# Redesigning a nanobody against a PilZ domain protein

The target is a PilZ domain-containing protein from the bacterial family Erythrobacteraceae, possibly one domain of a longer chain. The nanobody's site is a patch of beta strands and adjoining loops that mixes hydrophobic, polar and charged side chains.

Target sequence: MQTRTTNRQGSDIVLNCRAPVQPAQAILCDISETGCRIELFDGHVDKGATIFFEIDERNEIAGQIVWVRGNEAGVKFMHKLGGAVRRALEL

Starting nanobody: QVQLVESGGGLVQAGGSLRLSCAASGFTISTNMMWWYRQAPGKEREWVAAIDASGRYTWYADSVKGRFTISRDNAKNTVYLQMNSLKPEDTAVYYCNVNILGDEEDNEDYWGQGTQVTVSA

The two are predicted to dock like this:
């Protein structure tokens, strides 16, 4: 059984992303160790699709779109975010 | 009923290889990302590898990069973990995992019963 975190933070972080090849920008909200909610500025994502977020030149995180609601989507990260990524995102 | 059944585990000497299989039933894996986890005695379950629905993207824990390969065969509804250059610290029960997407925001994790891998020095 996969452990779910309850430590979501109310944050608005704008990142460049790809889903999976179409570039876009998204606002990452309610970020936790295992997932987040996003708002897309333009474009559309499909439930089940892979999405990549560019953290910086050396770091990228990936996740699966687990739900879609209008311009919002839920993301389950590929694996629990590590400390370095969390610090880079000021979480 | 959704089921995941792991097989292919066993006892192997350090430096050896094993291929694990995860046979899925009750759903088609073709639209699902798939994961491998493992749990060593006295330790928490840890992530090992993942593969997206298309098979184009794969991810690995640092401890297994270059040694393990995840793959899928959608026609057989099966996911594999090829484990090479095995070390005693790879000893664990290996679990296959899927998150099945429902309506709206519903989604649910399913796990297999696991297959034991034991690597002797």
């Amino acid at each position: 059984m996969q452990t779910r975190t309850t430590n979501r933070q109310g944050s608005d972080i704008v990142l460049n992303c790809r889903a999976p090849v179409q570039p876009a920008q998204a606002i990452l909200c309610d970020i936790s160790e295992t997932g987040c909610r996003i708002e897309l500025f333009d474009g559309h994502v499909d439930k089940g699709a892979t999405i990549f977020f560019e953290i910086d030149e050396r770091n990228e995180i990936a996740g699966q779109i687990v739900w879609v609601r209008g311009n919002e989507a839920g993301v389950k990260f590929m694996h629990k975010l590590g400390g370095a990524v969390r610090r880079a995102l000021e979480l | 009923q959704v089921q995941l059944v792991e097989s292919g585990g066993g006892l192997v000497q350090a430096g050896g290889s094993l291929r694990l299989s995860c046979a899925a039933s009750g759903f088609t894996i073709s639209t699902n990302m798939m994961w491998w986890y493992r749990q060593a005695p006295g330790k928490e379950r840890e992530w090992v590898a993942a593969i997206d629905a298309s098979g184009r993207y794969t991810w690995y824990a640092d401890s297994v990069k270059g040694r393990f390969t995840i793959s899928r065969d959608n026609a057989k509804n099966t996911v594999y973990l090829q484990m090479n250059s095995l070390k005693p610290e790879d000893t664990a029960v290996y679990y296959c995992n899927v998150n099945i997407l429902g309506d709206e925001e519903d989604n649910e994790d399913y796990w297999g019963q696991g297959t034991q891998v034991t690597v002797s020095a």

Residues are numbered sequentially along each chain, not by an antibody scheme. At the start, the nanobody's Met33, Trp35, Ala50 and Trp59 surround target Met78, while Glu105 and Asp109 in its CDR3 loop form salt bridges with target Arg69 and Lys76, respectively. Each trial makes one swap in the best design so far, the current lead, and is compared with it. All structures and outcomes here are computed predictions, unverified by experiment.

1. Tryptophan in place of Tyr57, in CDR2, is predicted to be advantageous. The tyrosine rests against target Pro20 and Phe52, and tryptophan keeps both while reaching Val21. Its larger ring probably covers this hydrophobic patch better, and the variant becomes the current lead.

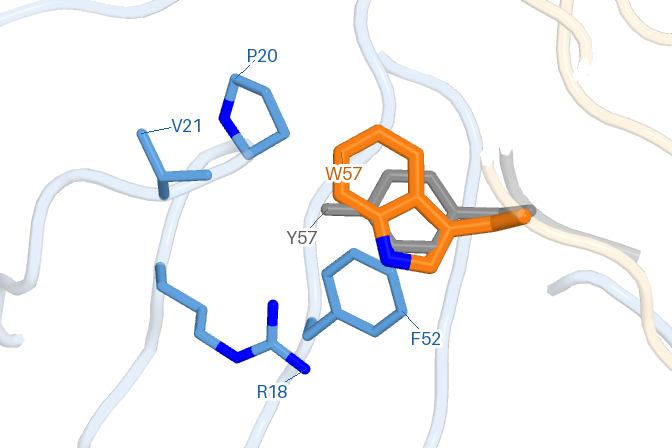
Tryptophan (orange) in place of Tyr57 (gray), with target Arg18, Pro20, Val21 and Phe52 in blue. Here and below, any dashes link polar atoms that lie close in one sampled model; some don't hold up in repeat predictions, and the text doesn't count them.

2. Glutamate in place of Asp103, in CDR3, comes out behind in the prediction and is dropped. The aspartate only grazes target Lys47, and glutamate finds no lasting partner, although binder Trp35 gains contact with target Lys76. These small changes do not explain the setback.

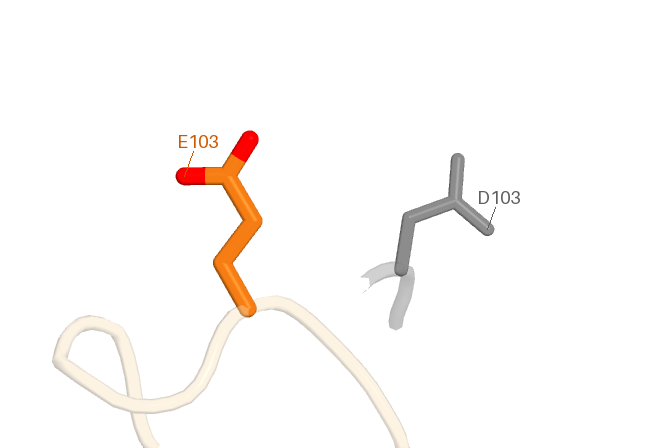
Glutamate in place of Asp103, with the old binder laid onto the new pose and no target residue close enough to draw.

3. Serine in place of Met33, in CDR1, gives a better predicted binder and is carried forward. Serine gives up methionine's contact with target Thr50, but still touches Met78, keeps the backbone hydrogen bond to Gln64 and adds one from its hydroxyl. The smaller residue may also let the binder settle closer, since its Trp35, Trp47 and Trp57 now reach target Lys76, Lys80 and Thr50, respectively.

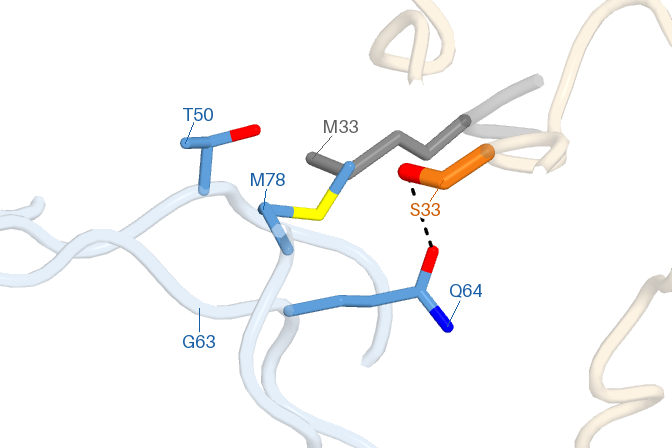
Serine in place of Met33, with target Thr50, Gly63, Gln64 and Met78.

4. Tryptophan in place of Asn97, at the base of CDR3, is predicted to be very damaging. The asparagine's hydrogen bond to target Lys76 disappears, and the ring leans on Met78 instead. That nonpolar contact seems a poor substitute, and Asn97 stays.

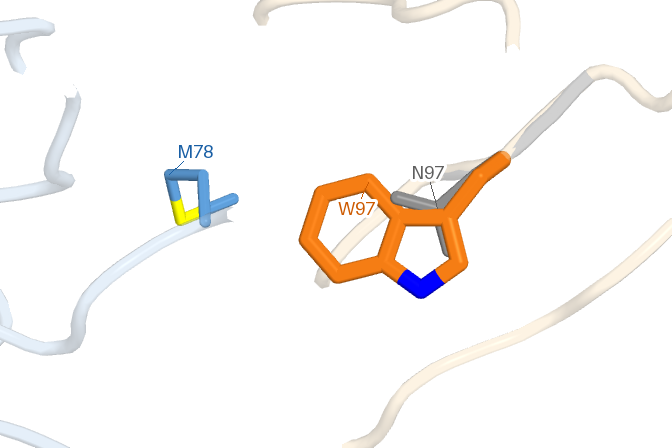
Tryptophan in place of Asn97, near target Met78, with the old binder laid onto the new pose.

5. Tyrosine in place of Asn97 is predicted to be tolerated. It lies against target Lys76 and preserves the hydrogen bond, though binder Asp109 loses its salt bridge to that lysine. A ring apparently fits here if the hydrogen bond survives. With no net gain, the current lead stands.

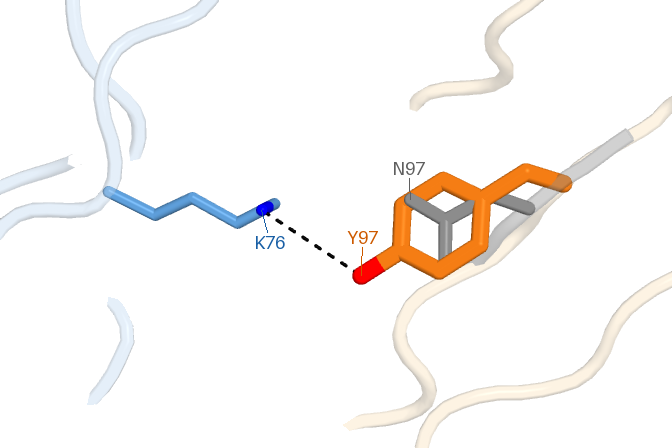
Tyrosine in place of Asn97, with target Lys76.

6. Glutamate in place of Asp109, in CDR3, comes out about level in the prediction. Either acid forms the salt bridge with target Lys76. Binder Asn99 gains a hydrogen bond to that lysine and binder Asp103 a salt bridge with target Lys47, but these bring no clear benefit and the swap is not kept.

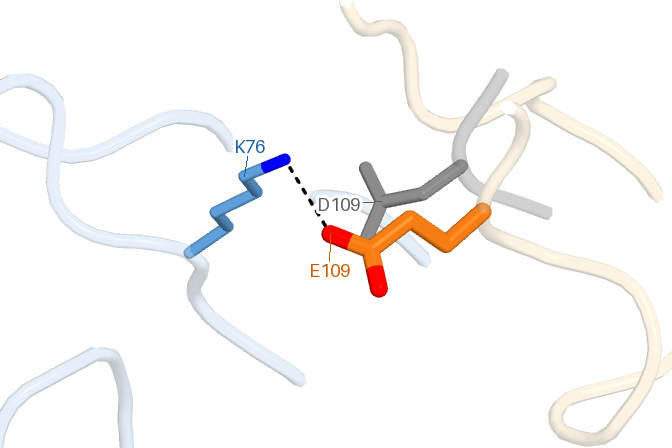
Glutamate in place of Asp109, with target Lys76.

7. Glutamate in place of Trp59, in CDR2, is expected to reduce affinity sharply and is discarded. The tryptophan spans target Thr50, Phe52, Ala62, Met78 and His79, whereas the variant cannot be placed reliably on the target. A charged side chain probably suits this largely hydrophobic surface badly.

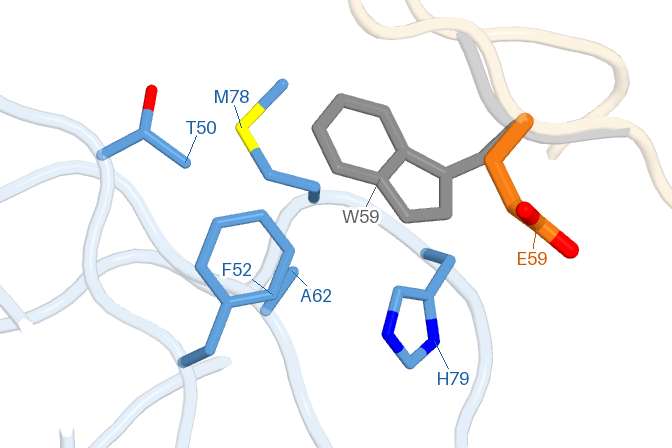
Glutamate in place of Trp59, laid onto the earlier design's pose, with target Thr50, Phe52, Ala62, Met78 and His79.

8. Tryptophan in place of Asp109 makes a far poorer predicted binder. The ring touches target Lys76 but cannot form a salt bridge, and binder Asn97 loses its hydrogen bond to the lysine too. Contact alone seems unable to replace charge pairing, so Asp109 remains.

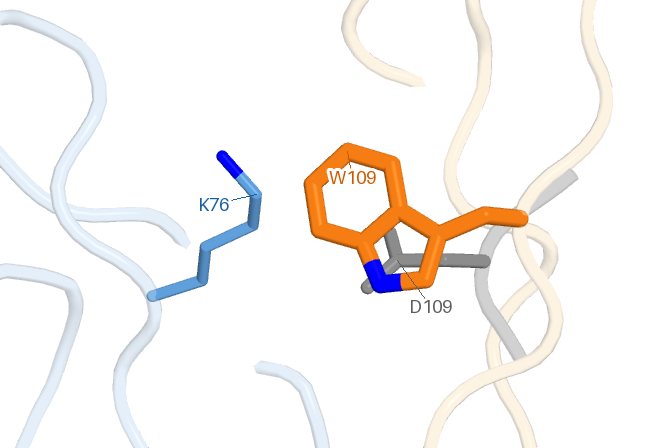
Tryptophan in place of Asp109, with target Lys76.

9. With histidine in place of Asp109, the nanobody is predicted to bind much more weakly. The salt bridge gives way to a glancing contact with target Lys76. Histidine is polar but mostly neutral, which suggests that the negative charge itself matters. The current lead is unchanged.

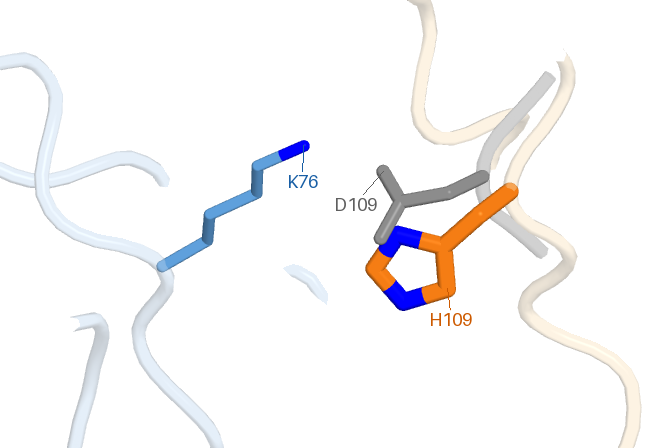
Histidine in place of Asp109, with target Lys76.

10. Proline in place of Leu101, in CDR3, is expected to enhance affinity and joins the current lead. Both residues sit against target Lys47 and Val66, so the gains lie nearby. Binder Gly102 now makes a backbone-to-backbone hydrogen bond with target Val66, the backbone of binder Asn99 bonds to target Gln64, and binder Asp103 forms a salt bridge with target Lys47. Proline restricts the backbone and may hold the loop in a shape that fits the target strand.

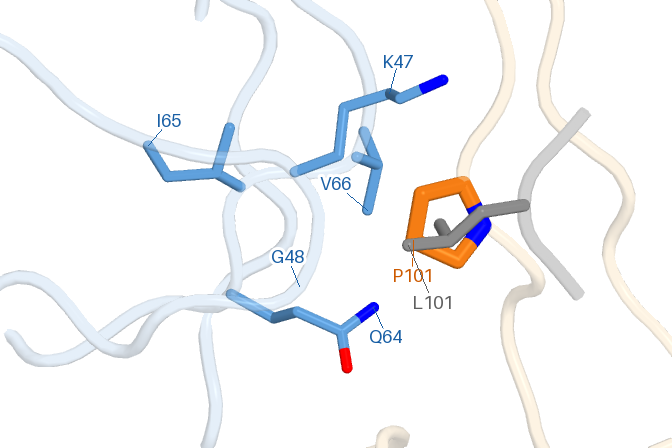
Proline in place of Leu101, with target Lys47, Gly48, Gln64, Ile65 and Val66.

11. Leucine in place of Ile51, in CDR2, is predicted to be neutral and is not adopted. Each makes only marginal contact with target Met78, so exchanging these similar side chains probably changes little at the interface.

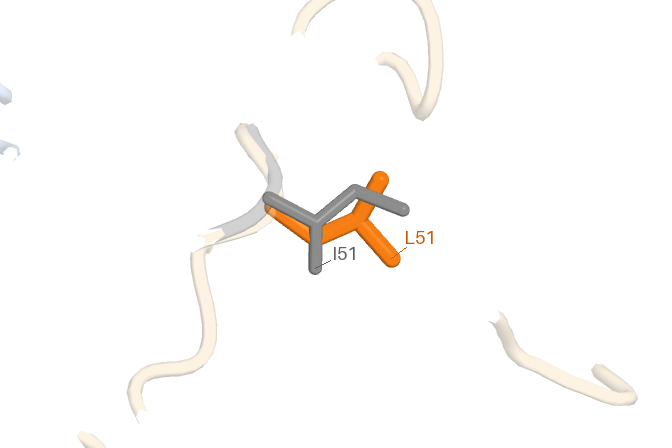
Leucine in place of Ile51, with no target residue close enough to draw.

12. Glutamate in place of Asp103, now in a design carrying Ser33 and Pro101, is predicted to be tolerated. Both acids form a salt bridge with target Lys47, and Asp103 stays. The same swap fell behind in trial 2, when neither acid made that bridge, so its effect seems to depend on how the loop is positioned.

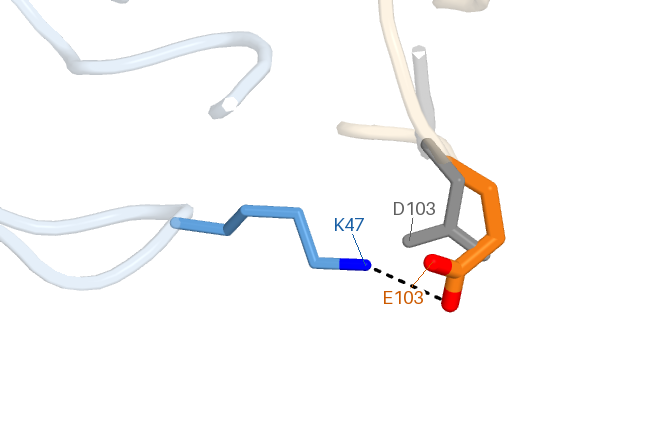
Glutamate in place of Asp103, with target Lys47.

13. Aspartate in place of Asn107, in CDR3, leaves predicted binding about the same. The two similarly shaped residues both rest on target Val66. Binder Glu105 is no longer close to the like-charged target Glu72, but no clear advantage follows, and the current lead stands.

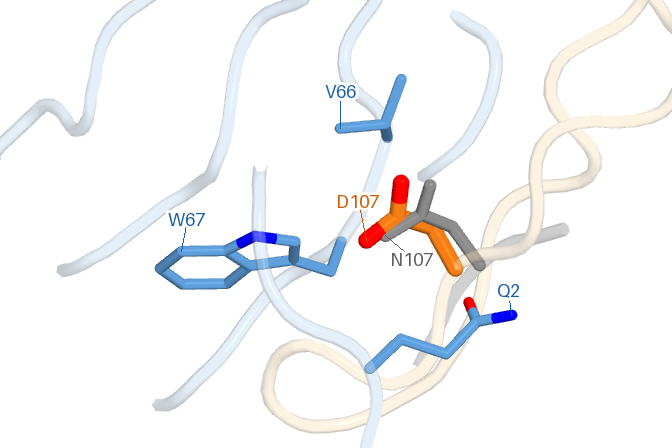
Aspartate in place of Asn107, with target Gln2, Val66 and Trp67.

14. Leucine in place of Ser33 comes out far behind in the prediction. Leucine still touches target Gln64 and Met78 but loses serine's hydrogen bonds to Gln64. Binder Trp35 and Trp47 also lose bonds to the target backbone at Phe77 and Met78, and new contacts by binder Trp57 and Trp59 do not compensate. As the comparison with methionine suggested, a small polar residue seems to fit best, and Ser33 stays.

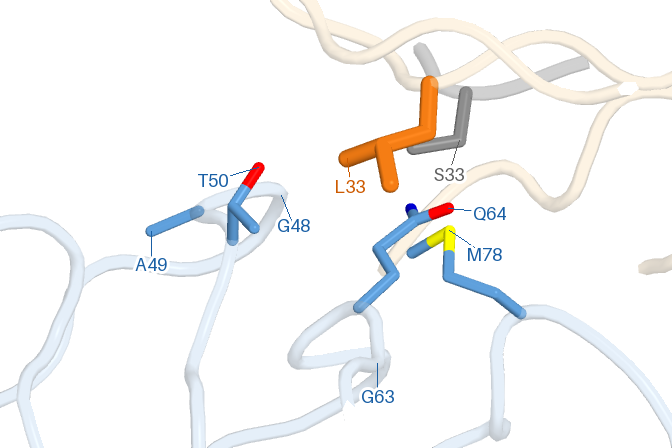
Leucine in place of Ser33, with target residues including Thr50, Gln64 and Met78.

15. Leucine in place of Trp59 is predicted to be severely damaging and is set aside. It keeps contact with target Met78 and His79 but falls short of Phe52 and Ala62. Being hydrophobic is apparently not enough here without the breadth of the tryptophan ring.

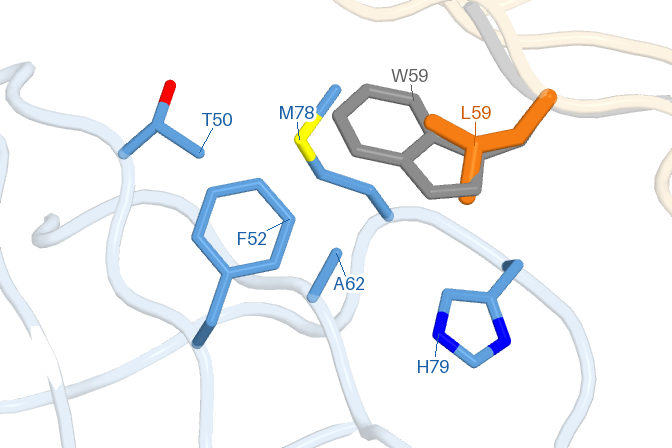
Leucine in place of Trp59, with target Thr50, Phe52, Ala62, Met78 and His79.

16. Methionine in place of Trp35, in CDR1, yields a poorer predicted binder. Methionine still touches target Lys76 and Met78, but loses the contact with Gln64 and the hydrogen bonds to the backbone of Phe77 and Met78. Binder Ser33 also loses its bonds to target Gln64. The tryptophan, which stays, probably both donates a hydrogen bond and positions its neighbour.

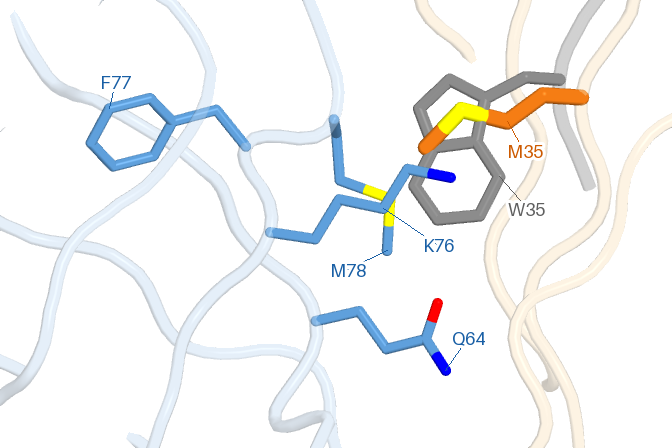
Methionine in place of Trp35, with target Gln64, Lys76, Phe77 and Met78.

17. Arginine in place of Asn97 is expected to reduce affinity greatly and is rejected. The hydrogen bond to target Lys76 goes, and arginine finds no stable contact. Binder Trp35 and Trp47 lose bonds to the target backbone as well. A long, positive side chain near the lysine may be repelled and unsettle the interface.

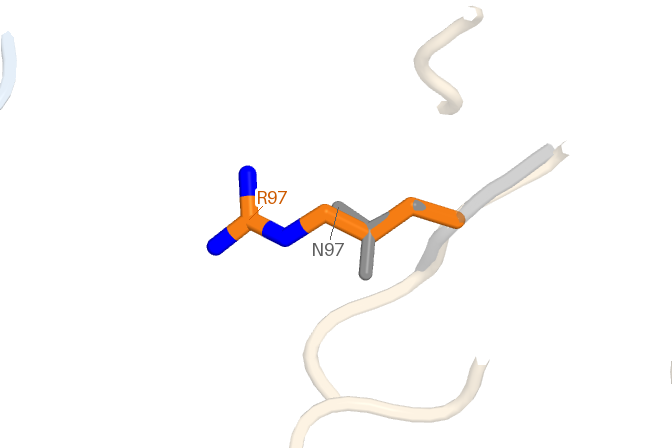
Arginine in place of Asn97, with the old binder laid onto the new pose and no target residue close enough to draw.

18. With valine in place of Gly102, in CDR3, the nanobody is predicted to bind far more weakly. The backbone hydrogen bond with target Val66 vanishes, and binder Pro101, Asp103 and Glu104 lose interactions with target Val66, Lys47 and Arg69, respectively. The branched side chain probably cannot fit this loop shape, and Gly102 stays.

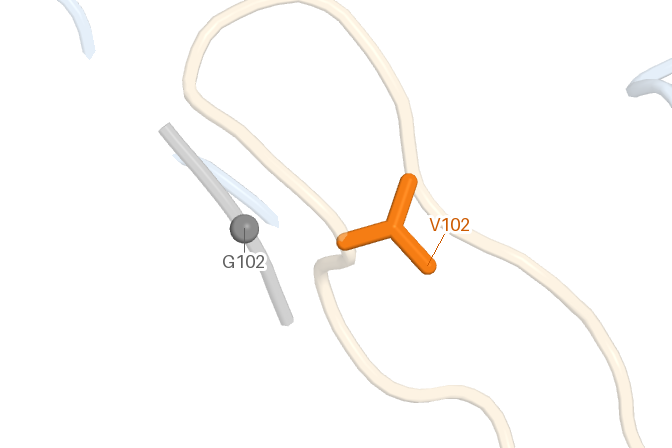
Valine in place of Gly102, with the old binder laid onto the new pose and no target residue close enough to draw.

19. Alanine in place of Gly102 comes out roughly even in the prediction. The backbone bond with target Val66 survives. Binder Pro101 gains contact with target Gly48, while binder Glu105 loses its packing against target Arg69 and its closeness to Glu72. There seems to be room for a methyl group but no reward for it, so the current lead holds.

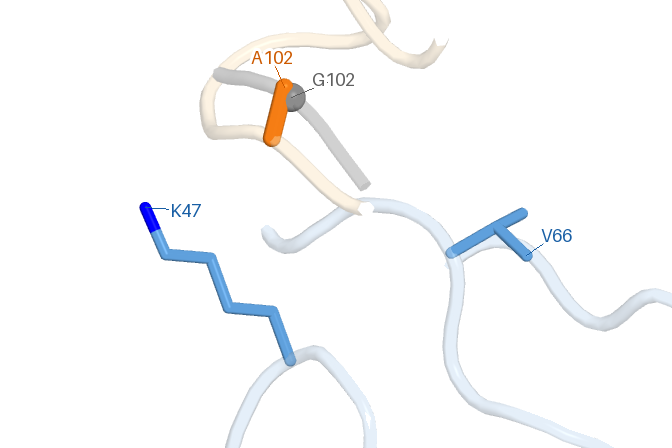
Alanine in place of Gly102, with target Lys47 and Val66.

The best design overall comes from trial 10 and is a far better predicted binder than the start, with a confidently modelled interface. It carries serine in place of Met33, tryptophan in place of Tyr57 and proline in place of Leu101.

Final nanobody: QVQLVESGGGLVQAGGSLRLSCAASGFTISTNSMWWYRQAPGKEREWVAAIDASGRWTWYADSVKGRFTISRDNAKNTVYLQMNSLKPEDTAVYYCNVNIPGDEEDNEDYWGQGTQVTVSA

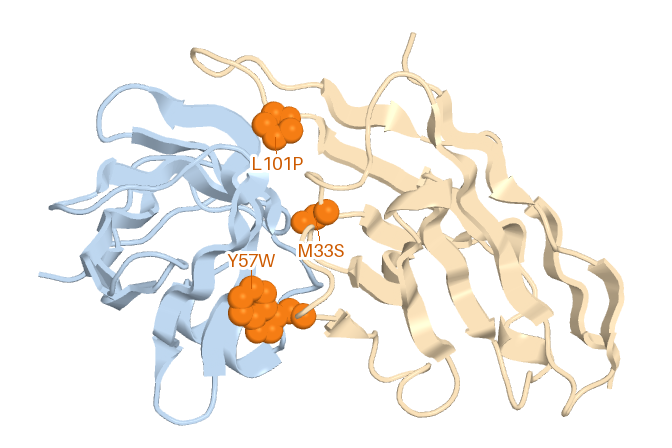
The final complex, with the target pale blue, the binder pale orange and the changed side chains Ser33, Trp57 and Pro101 as orange spheres.

Against this target, the predictions favor broad aromatic side chains over the patch around Phe52 and Met78. Binder Trp57 and Trp59 cover it, while binder Trp35 and Trp47 add hydrogen bonds to the target backbone. They also favor a small polar residue at binder position 33 for target Gln64, and both a hydrogen-bonding partner at 97 and an acid at 109 for target Lys76. Along target Val66, the preferred loop has proline at 101 and glycine or alanine at 102. Binder positions 51, 103 and 107 accept conservative swaps in the final design. The predictions argue against smaller or charged replacements for Trp59, losing the indole at 35, bulky nonpolar residues at 33, valine at 102, tryptophan or arginine at 97, and removing the negative charge at 109.